The starting design was a 64-residue minibinder of three helices, modelled against the peptidoglycan-binding protein LysM from Bacteroidota.

Target sequence: MLESMRADIISKDKIQYKLKYNRFKNSLARVESMNNWKEFNRYGFIGKYQFGKSALEATGYGSITLLDFKVNPGIFPEAEQEKAMDILLKINETSLNEYFKRYVGYTVSDTIRITRAGILAAAHLAGPANVRQYLDSFGSKNLKDRMGTSISDYLYRFSR

Starting binder: EEEEEEERLKKMYRKALKDFTIEQLEELLEFMEELSSESNDNSRYTRTLIKVIKEMLEERRKEQ

Predicted complex (target, then binder):
Amino acid sequence: MLESMRADIISKDKIQYKLKYNRFKNSLARVESMNNWKEFNRYGFIGKYQFGKSALEATGYGSITLLDFKVNPGIFPEAEQEKAMDILLKINETSLNEYFKRYVGYTVSDTIRITRAGILAAAHLAGPANVRQYLDSFGSKNLKDRMGTSISDYLYRFSR
Amino acid sequence: EEEEEEERLKKMYRKALKDFTIEQLEELLEFMEELSSESNDNSRYTRTLIKVIKEMLEERRKEQ
């Protein structure tokens, strides 16, 4: 009797987790490429999630070059980009697991509420090492990309 | 040819995971095995990453 109720509760939790995960990925794709899996830029970021060289290497797609992707985006199809993103998010999440425990729920620099989604989005932007530096410095080491977007911008944007 | 590609992948994965603890490798392995099972994904990349994680776990458990 209680086993069927427990299984139903676990099933609902899985559905809610998947919905939140998919919303997170969709938000990240909109920010990075406006959902365009063929997108690229002059700095060598490619695809729906704007994978950089390190991200491509970490997921096993390190042989894909900007030039080859420009000429034929089909060498890195959307379905493979989704798999690469799932693997990359898990690698980053696992790499930062102690930092979630330490910092989620706190506010840094008086204005930046630290959330799980914010940490993951910032790690996608700047890599887990730079997110660690930001958190351990209480926000003073706030790396920006070439477009002026900072770790704190991602933390704030995805804190909702 | 195929073996050379697999060795390239293993090198990339080992570099990405070099600082993971045993506990982190175990967490990632569980995720990868679920991913492979749920999606029917038997891609070279998935299989190779699972192999690498298992090899790294074996190596590090011997160092205890």

The binder's first helix lay along target residues Ala58 to Gly62, with Tyr13 hydrogen-bonded to the backbone of the target's Thr59. Phe20, in the following loop, and the second helix covered a target helix bearing Ile87, Lys90, Ile91 and Thr94. The binder's Glu27 and Asp41 formed salt bridges with target Lys90 and Lys83, respectively.

All structures and binding effects described here, however plausible, were computed rather than measured. Each mutant was compared with the template, the best design up to that point.

The first mutant was Y13N+K15R+M32Q. Tyr13 had covered the target's Ala58, Thr59 and Gly60, Lys15 had grazed Glu57, and Met32 had rested on Ile87. As predicted, this combination was a large loss for binding. No reliable complex emerged. Trading two bulky contacts for polar amides probably removed buried surface, although no one mutation could be blamed.

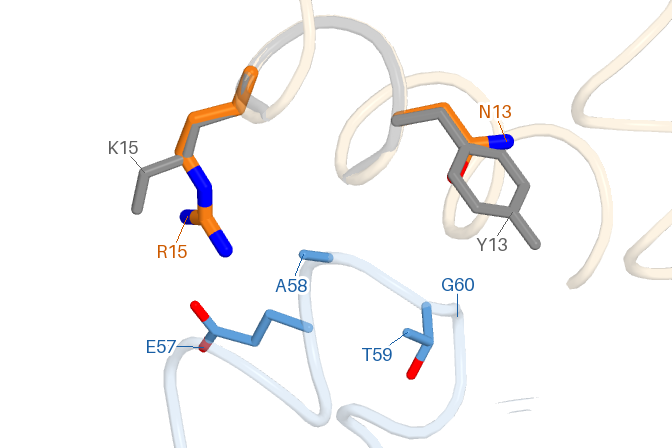
Y13N and K15R laid onto the template's pose near target Glu57 to Gly60, with old side chains gray, new ones orange and target residues blue. These views use one predicted model apiece and draw its polar contacts as dashes; only those that persist from model to model count as bonds in the text.

In K15N+L28I+L35F, Lys15 was changed along with two leucines of the second helix: Leu28, which lay against target Lys90 and Ile91, and Leu35, which just reached Ile87. With these mutations, predicted binding went down. Asn15 made no lasting contact, and Ile28 exchanged Lys90 for Thr94. Phe35 met Lys83 and Ile87, but the binder's Leu9 left target Gly60. Isoleucine, which branches next to the backbone, may have fitted position 28 poorly.

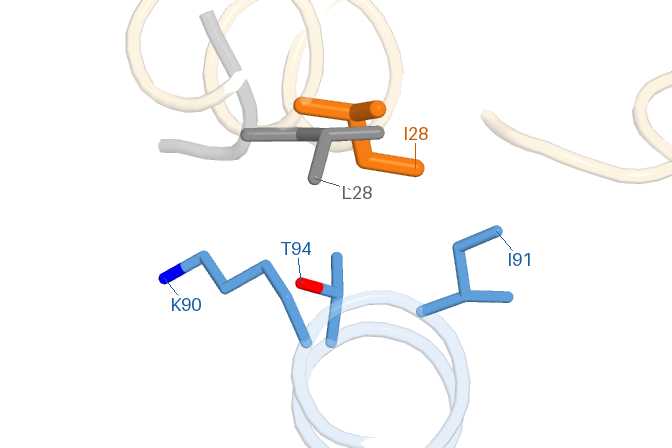
L28I beside target Lys90, Ile91 and Thr94.

F20I+F31Y altered two aromatic residues. Phe20 had sat on the target's Ile91, Thr94 and Ser95, and Phe31 on Lys90. The computed verdict on binding was strongly unfavorable, and the binder could not be placed with confidence. Isoleucine may have failed to cover the patch under Phe20, or the added hydroxyl at 31 may have been hard to accommodate.

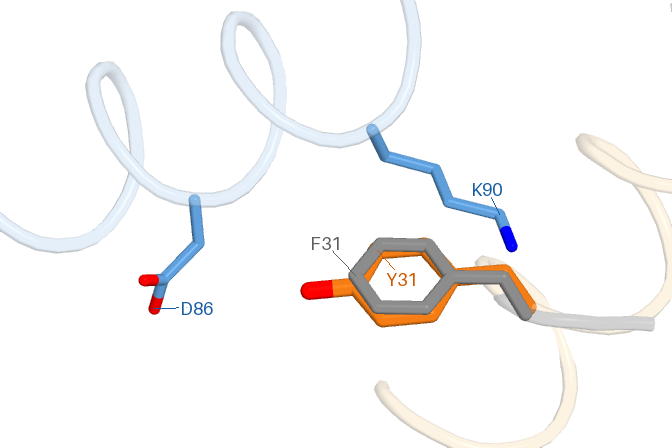
F31Y beside target Asp86 and Lys90.

L28M+L49F replaced Leu28, over target Lys90 and Ile91, and Leu49, a third-helix residue at the edge of Ile87. The predicted consequence for complex formation was a gain. Met28 kept both of the leucine's partners, while Phe49 reached Ile87 and Ile91. The binder's Phe31 and Leu35 also settled onto Ile87, though a few contacts around target Thr59 to Gly62 lapsed. A flexible chain and a larger ring together seemed to enclose the two isoleucines more fully. This mutant became the template.

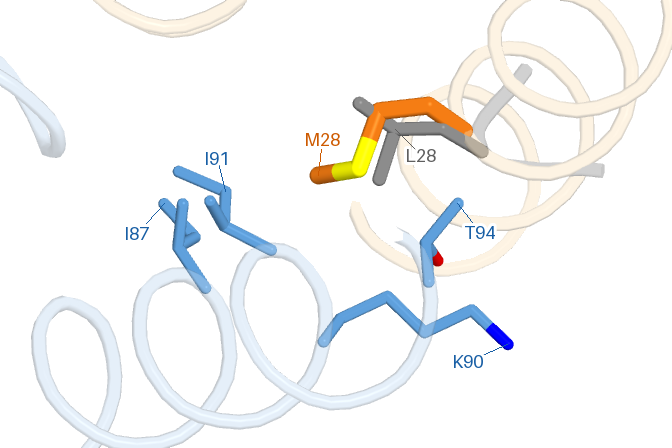
L28M beside target Ile87, Lys90, Ile91 and Thr94.

Next came M12Q+Q24I+Y45Q. In the template, Met12 touched target Glu57, Tyr45 touched Gly60, and Gln24 hydrogen-bonded to Asn97 and the backbone of Thr94. The set was a predicted loss for binding. Both new glutamines kept the old partners, but Ile24 could only lean on Thr94, and the binder's Phe49 lost Ile91. New hydrogen bonds from Ser43 and Thr46 to target Lys83 apparently did not make up for those of Gln24.

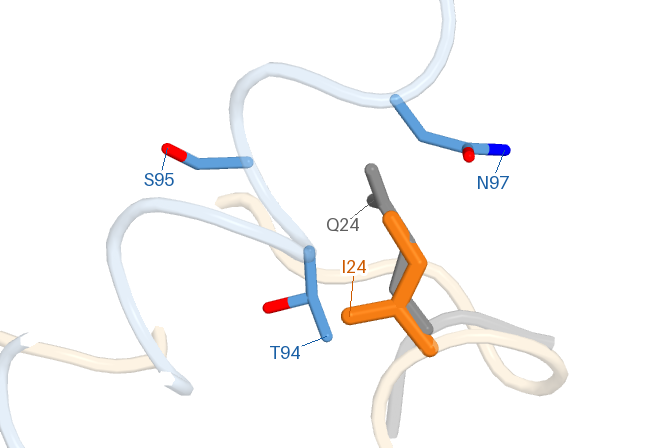
Q24I beside target Thr94, Ser95 and Asn97.

E27I+M28Y+F49W changed Glu27, which lay against target Lys90 and Thr94, and both residues newly placed over Ile91. By the calculation, it was a large loss for binding. Ile27 kept only Thr94, giving up the salt bridge. Tyr28 retained the methionine's partners, but Trp49 exchanged Ile87 for Ala58, and the binder's Met32 also left Ile87. The larger rings may have crowded the interface and uncovered this hydrophobic residue.

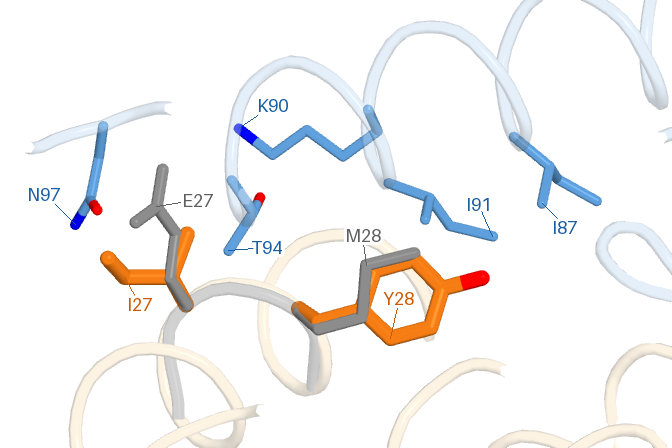
M28Y and E27I beside target Ile87, Lys90, Ile91, Thr94 and Asn97.

E27K+M28I reversed the charge facing target Lys90 and replaced the methionine on Lys90 and Ile91. When these changes were made, predicted binding fell sharply. No dependable pose was found. Lys27 might have repelled Lys90, but this was also another setback involving isoleucine at 28, and the two effects could not be separated.

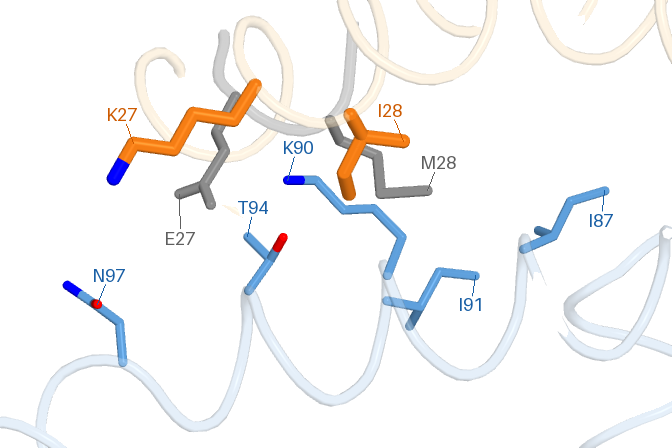
E27K and M28I beside target Ile87, Lys90, Ile91, Thr94 and Asn97.

L9P+E27A removed the first-helix leucine on target Gly60 and shortened the glutamate paired with Lys90. Here the predicted verdict was neutral, and the template was kept. Pro9 had no stable partner, and Ala27 only brushed Lys90 and Thr94. The salt bridge thus appeared dispensable, perhaps because Glu27 had also sat near the like charge of target Glu93. Its absence alone was therefore unlikely to explain the results with Ile27 and Lys27.

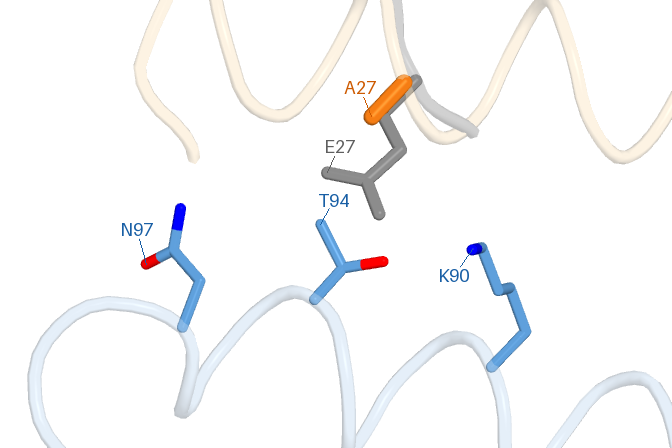
E27A beside target Lys90, Thr94 and Asn97.

M12F+F20R+S43Q involved Met12 on target Glu57, Phe20 on Ile91, Thr94 and Ser95, and the loop residue Ser43, which skimmed Lys83. The modelled effect on complex formation was a large loss, with no convincing binding mode. A charged arginine in place of a ring on a largely nonpolar patch was the likeliest cause, though the other mutations may have contributed.

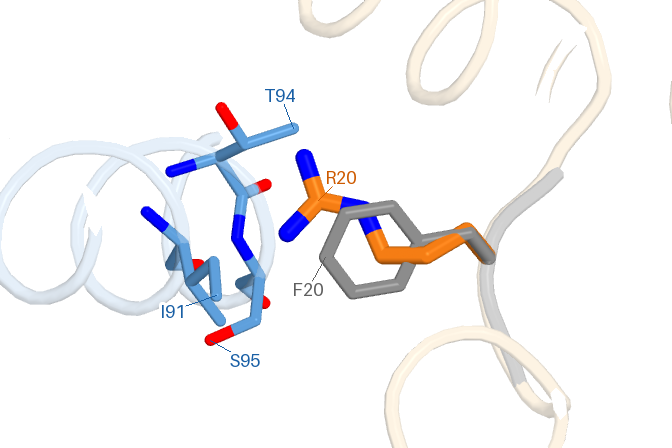
F20R laid onto the template's pose near target Ile91, Thr94 and Ser95.

E27D+F31W shortened the acid facing target Lys90 and enlarged Phe31, which in this template touched Asp86, Ile87 and Lys90. The pair was predicted to be a large loss for binding. Asp27 kept the salt bridge, but the binder shifted. Trp31 held Lys90 while reaching target Tyr17, Lys18 and Tyr21, and the binder's Leu35 came off Ile87. The indole was probably too large for the original site.

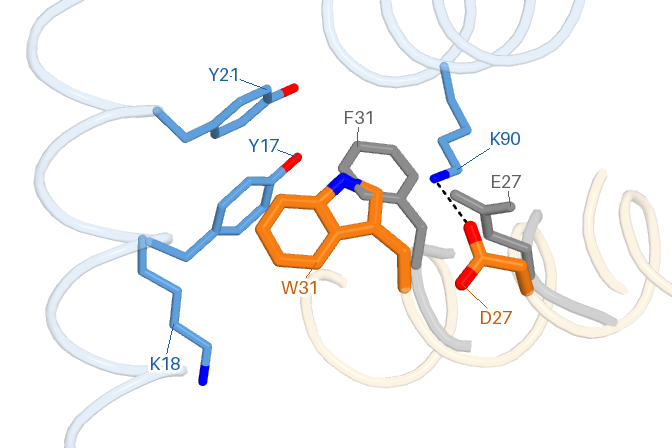
F31W and E27D, with the old binder laid onto the new pose, near target Tyr17, Lys18, Tyr21 and Lys90.

M12H+F31Q+L35Q put polar side chains in place of Met12 on target Glu57, Phe31 on Asp86, Ile87 and Lys90, and Leu35 on Ile87. On the computed evidence, this was a loss for binding. Again the binder moved. His12 met Ala58, Gln31 touched Ile87 and hydrogen-bonded to Lys90, and Gln35 bonded to target Tyr61. Meanwhile the binder's Ala16 lost Ala58 and Phe20 lost Ser95. The new polar links seemed a poor exchange for hydrophobic packing.

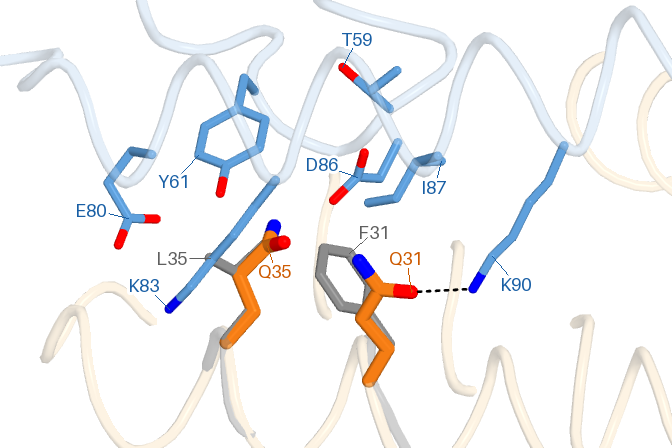
F31Q and L35Q, with the old binder laid onto the new pose, near target Thr59, Tyr61, Lys83, Asp86, Ile87 and Lys90.

In L35Y+S39I+K62A, only Leu35 had a steady partner, target Ile87. Ser39, farther along the second helix, and Lys62, in the third, had none. With these substitutions, predicted binding rose substantially. Tyr35 lay against Lys83 and Asp86 and hydrogen-bonded to the aspartate, while Ile39 met Lys83. Ala62 stayed clear of the target. Tyr35 and Ile39 probably extended the interface together, using the nonpolar stem of the lysine as a packing surface. This mutant became the template.

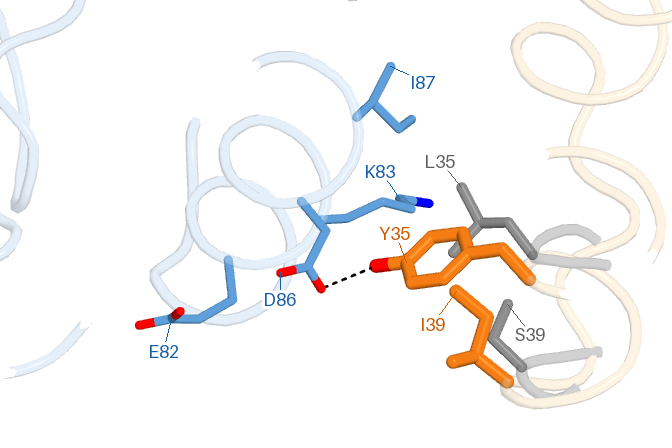
L35Y and S39I beside target Glu82, Lys83, Asp86 and Ile87.

M12N+E27D shortened the side chains on target Glu57 and on Lys90 and Thr94. The computed binding verdict was neutral, so the template stood. Asn12 still touched Glu57, and Asp27 kept the salt bridge and hydrogen-bonded to Thr94. That aspartate was tolerated here pointed to tryptophan as the main problem in E27D+F31W, although the templates differed.

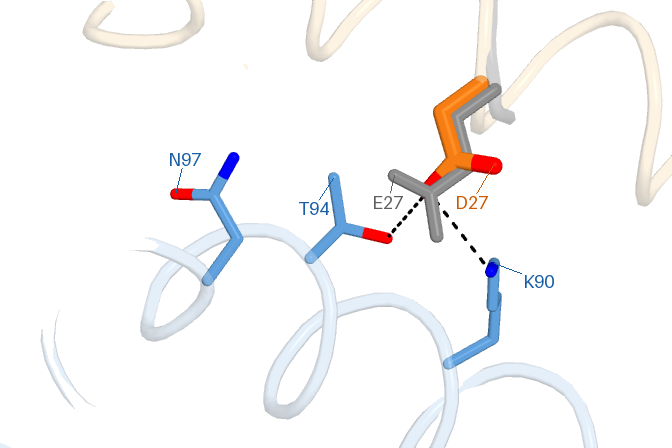
E27D beside target Lys90, Thr94 and Asn97.

Y13F+Y35H replaced two tyrosines, one spanning target Ala58 to Gly60 and the other lying on Lys83 and Asp86. For complex formation, the predicted result was a loss. Phe13 retained only Gly60. His35 preserved the contact and hydrogen bond with Asp86 but no longer reached Lys83. Each replacement covered less of the target, which suggested that the full reach of tyrosine mattered at one or both sites.

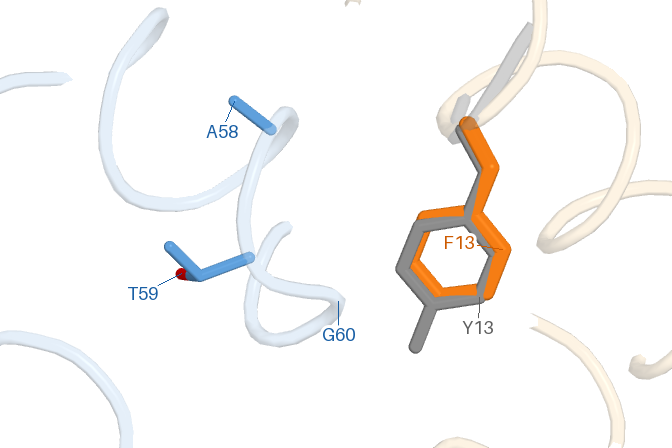
Y13F beside target Ala58, Thr59 and Gly60.

F20Y+Q24H+D41Y changed the ring on target Ile91, Thr94 and Ser95, the amide bonded to Thr94 and Asn97, and the acid paired with Lys83. It was a large predicted loss for binding. No trustworthy pose remained to show why. Polar anchors at both ends of the second helix had been altered at once, and Phe20's site may have had no room for a hydroxyl.

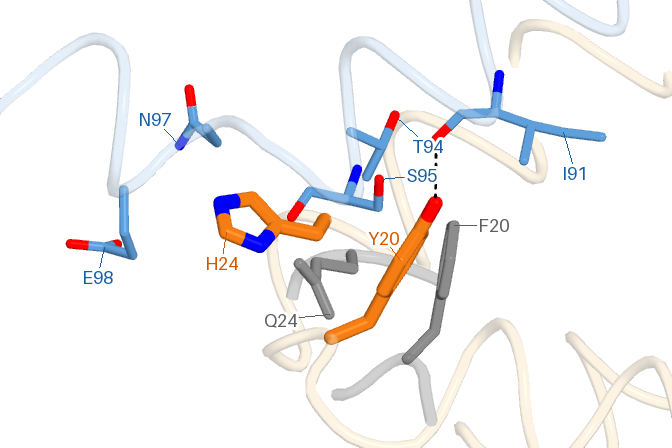
F20Y and Q24H beside target Ile91, Thr94, Ser95, Asn97 and Glu98.

F31E+Y45Q replaced Phe31, on target Lys90, and Tyr45, which now only grazed Gly60. As modelled, this pair was a loss for binding. Gln45 touched target Tyr61 and hydrogen-bonded to the backbone of Gly60. Glu31, however, sat near the target's Glu93 without pairing with Lys90, and the binder's Glu27 lost its salt bridge. Removing the ring while crowding acids together was the probable cost.

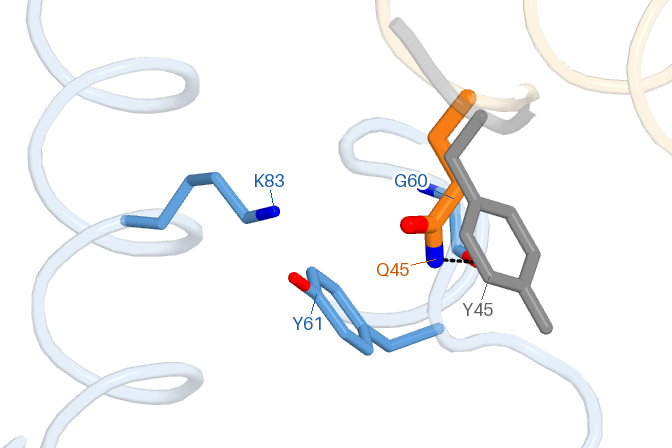
Y45Q beside target Gly60, Tyr61 and Lys83.

The best design overall was therefore L28M+L35Y+S39I+L49F+K62A. Its interface was modelled with confidence, and its predicted binding was far better than that of the starting design.

Final binder: EEEEEEERLKKMYRKALKDFTIEQLEEMLEFMEEYSSEINDNSRYTRTFIKVIKEMLEERRAEQ

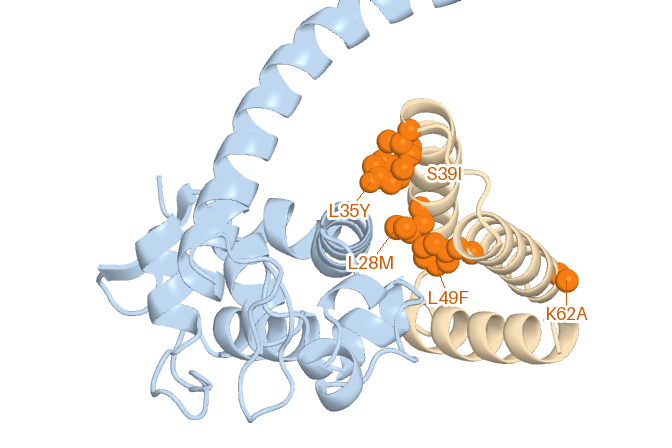
The final complex, with the target pale blue, the binder pale orange and side chains that differ from the start as orange spheres.

The predictions favored a binder that covered the target helix from Lys83 to Ser95 with well-fitted, mostly nonpolar side chains. Met28, Met32 and Phe49 enclosed target Ile87 and Ile91, flanked by Phe20 on Ile91, Thr94 and Ser95 and by Phe31 on Lys90. Every mutant that replaced Phe20 or Phe31 fared worse, although each carried other changes. At one end, the models favored Tyr35 and Ile39 against target Lys83, with the tyrosine bonded to Asp86 and Asp41 supplying a salt bridge. At the other, they favored the amide of Gln24, bonded to target Thr94 and Asn97. Tyr13 suited the neighboring stretch from Ala58 to Gly60.

Binder positions 9, 12 and 27 were more forgiving, and the salt bridge to target Lys90 appeared optional. The predictions argued against isoleucine at 28, larger rings at 28, 31 or 49, positive charge at 20 or 27, and polar replacements for the hydrophobic side chains around target Ile87, even when these formed new hydrogen bonds.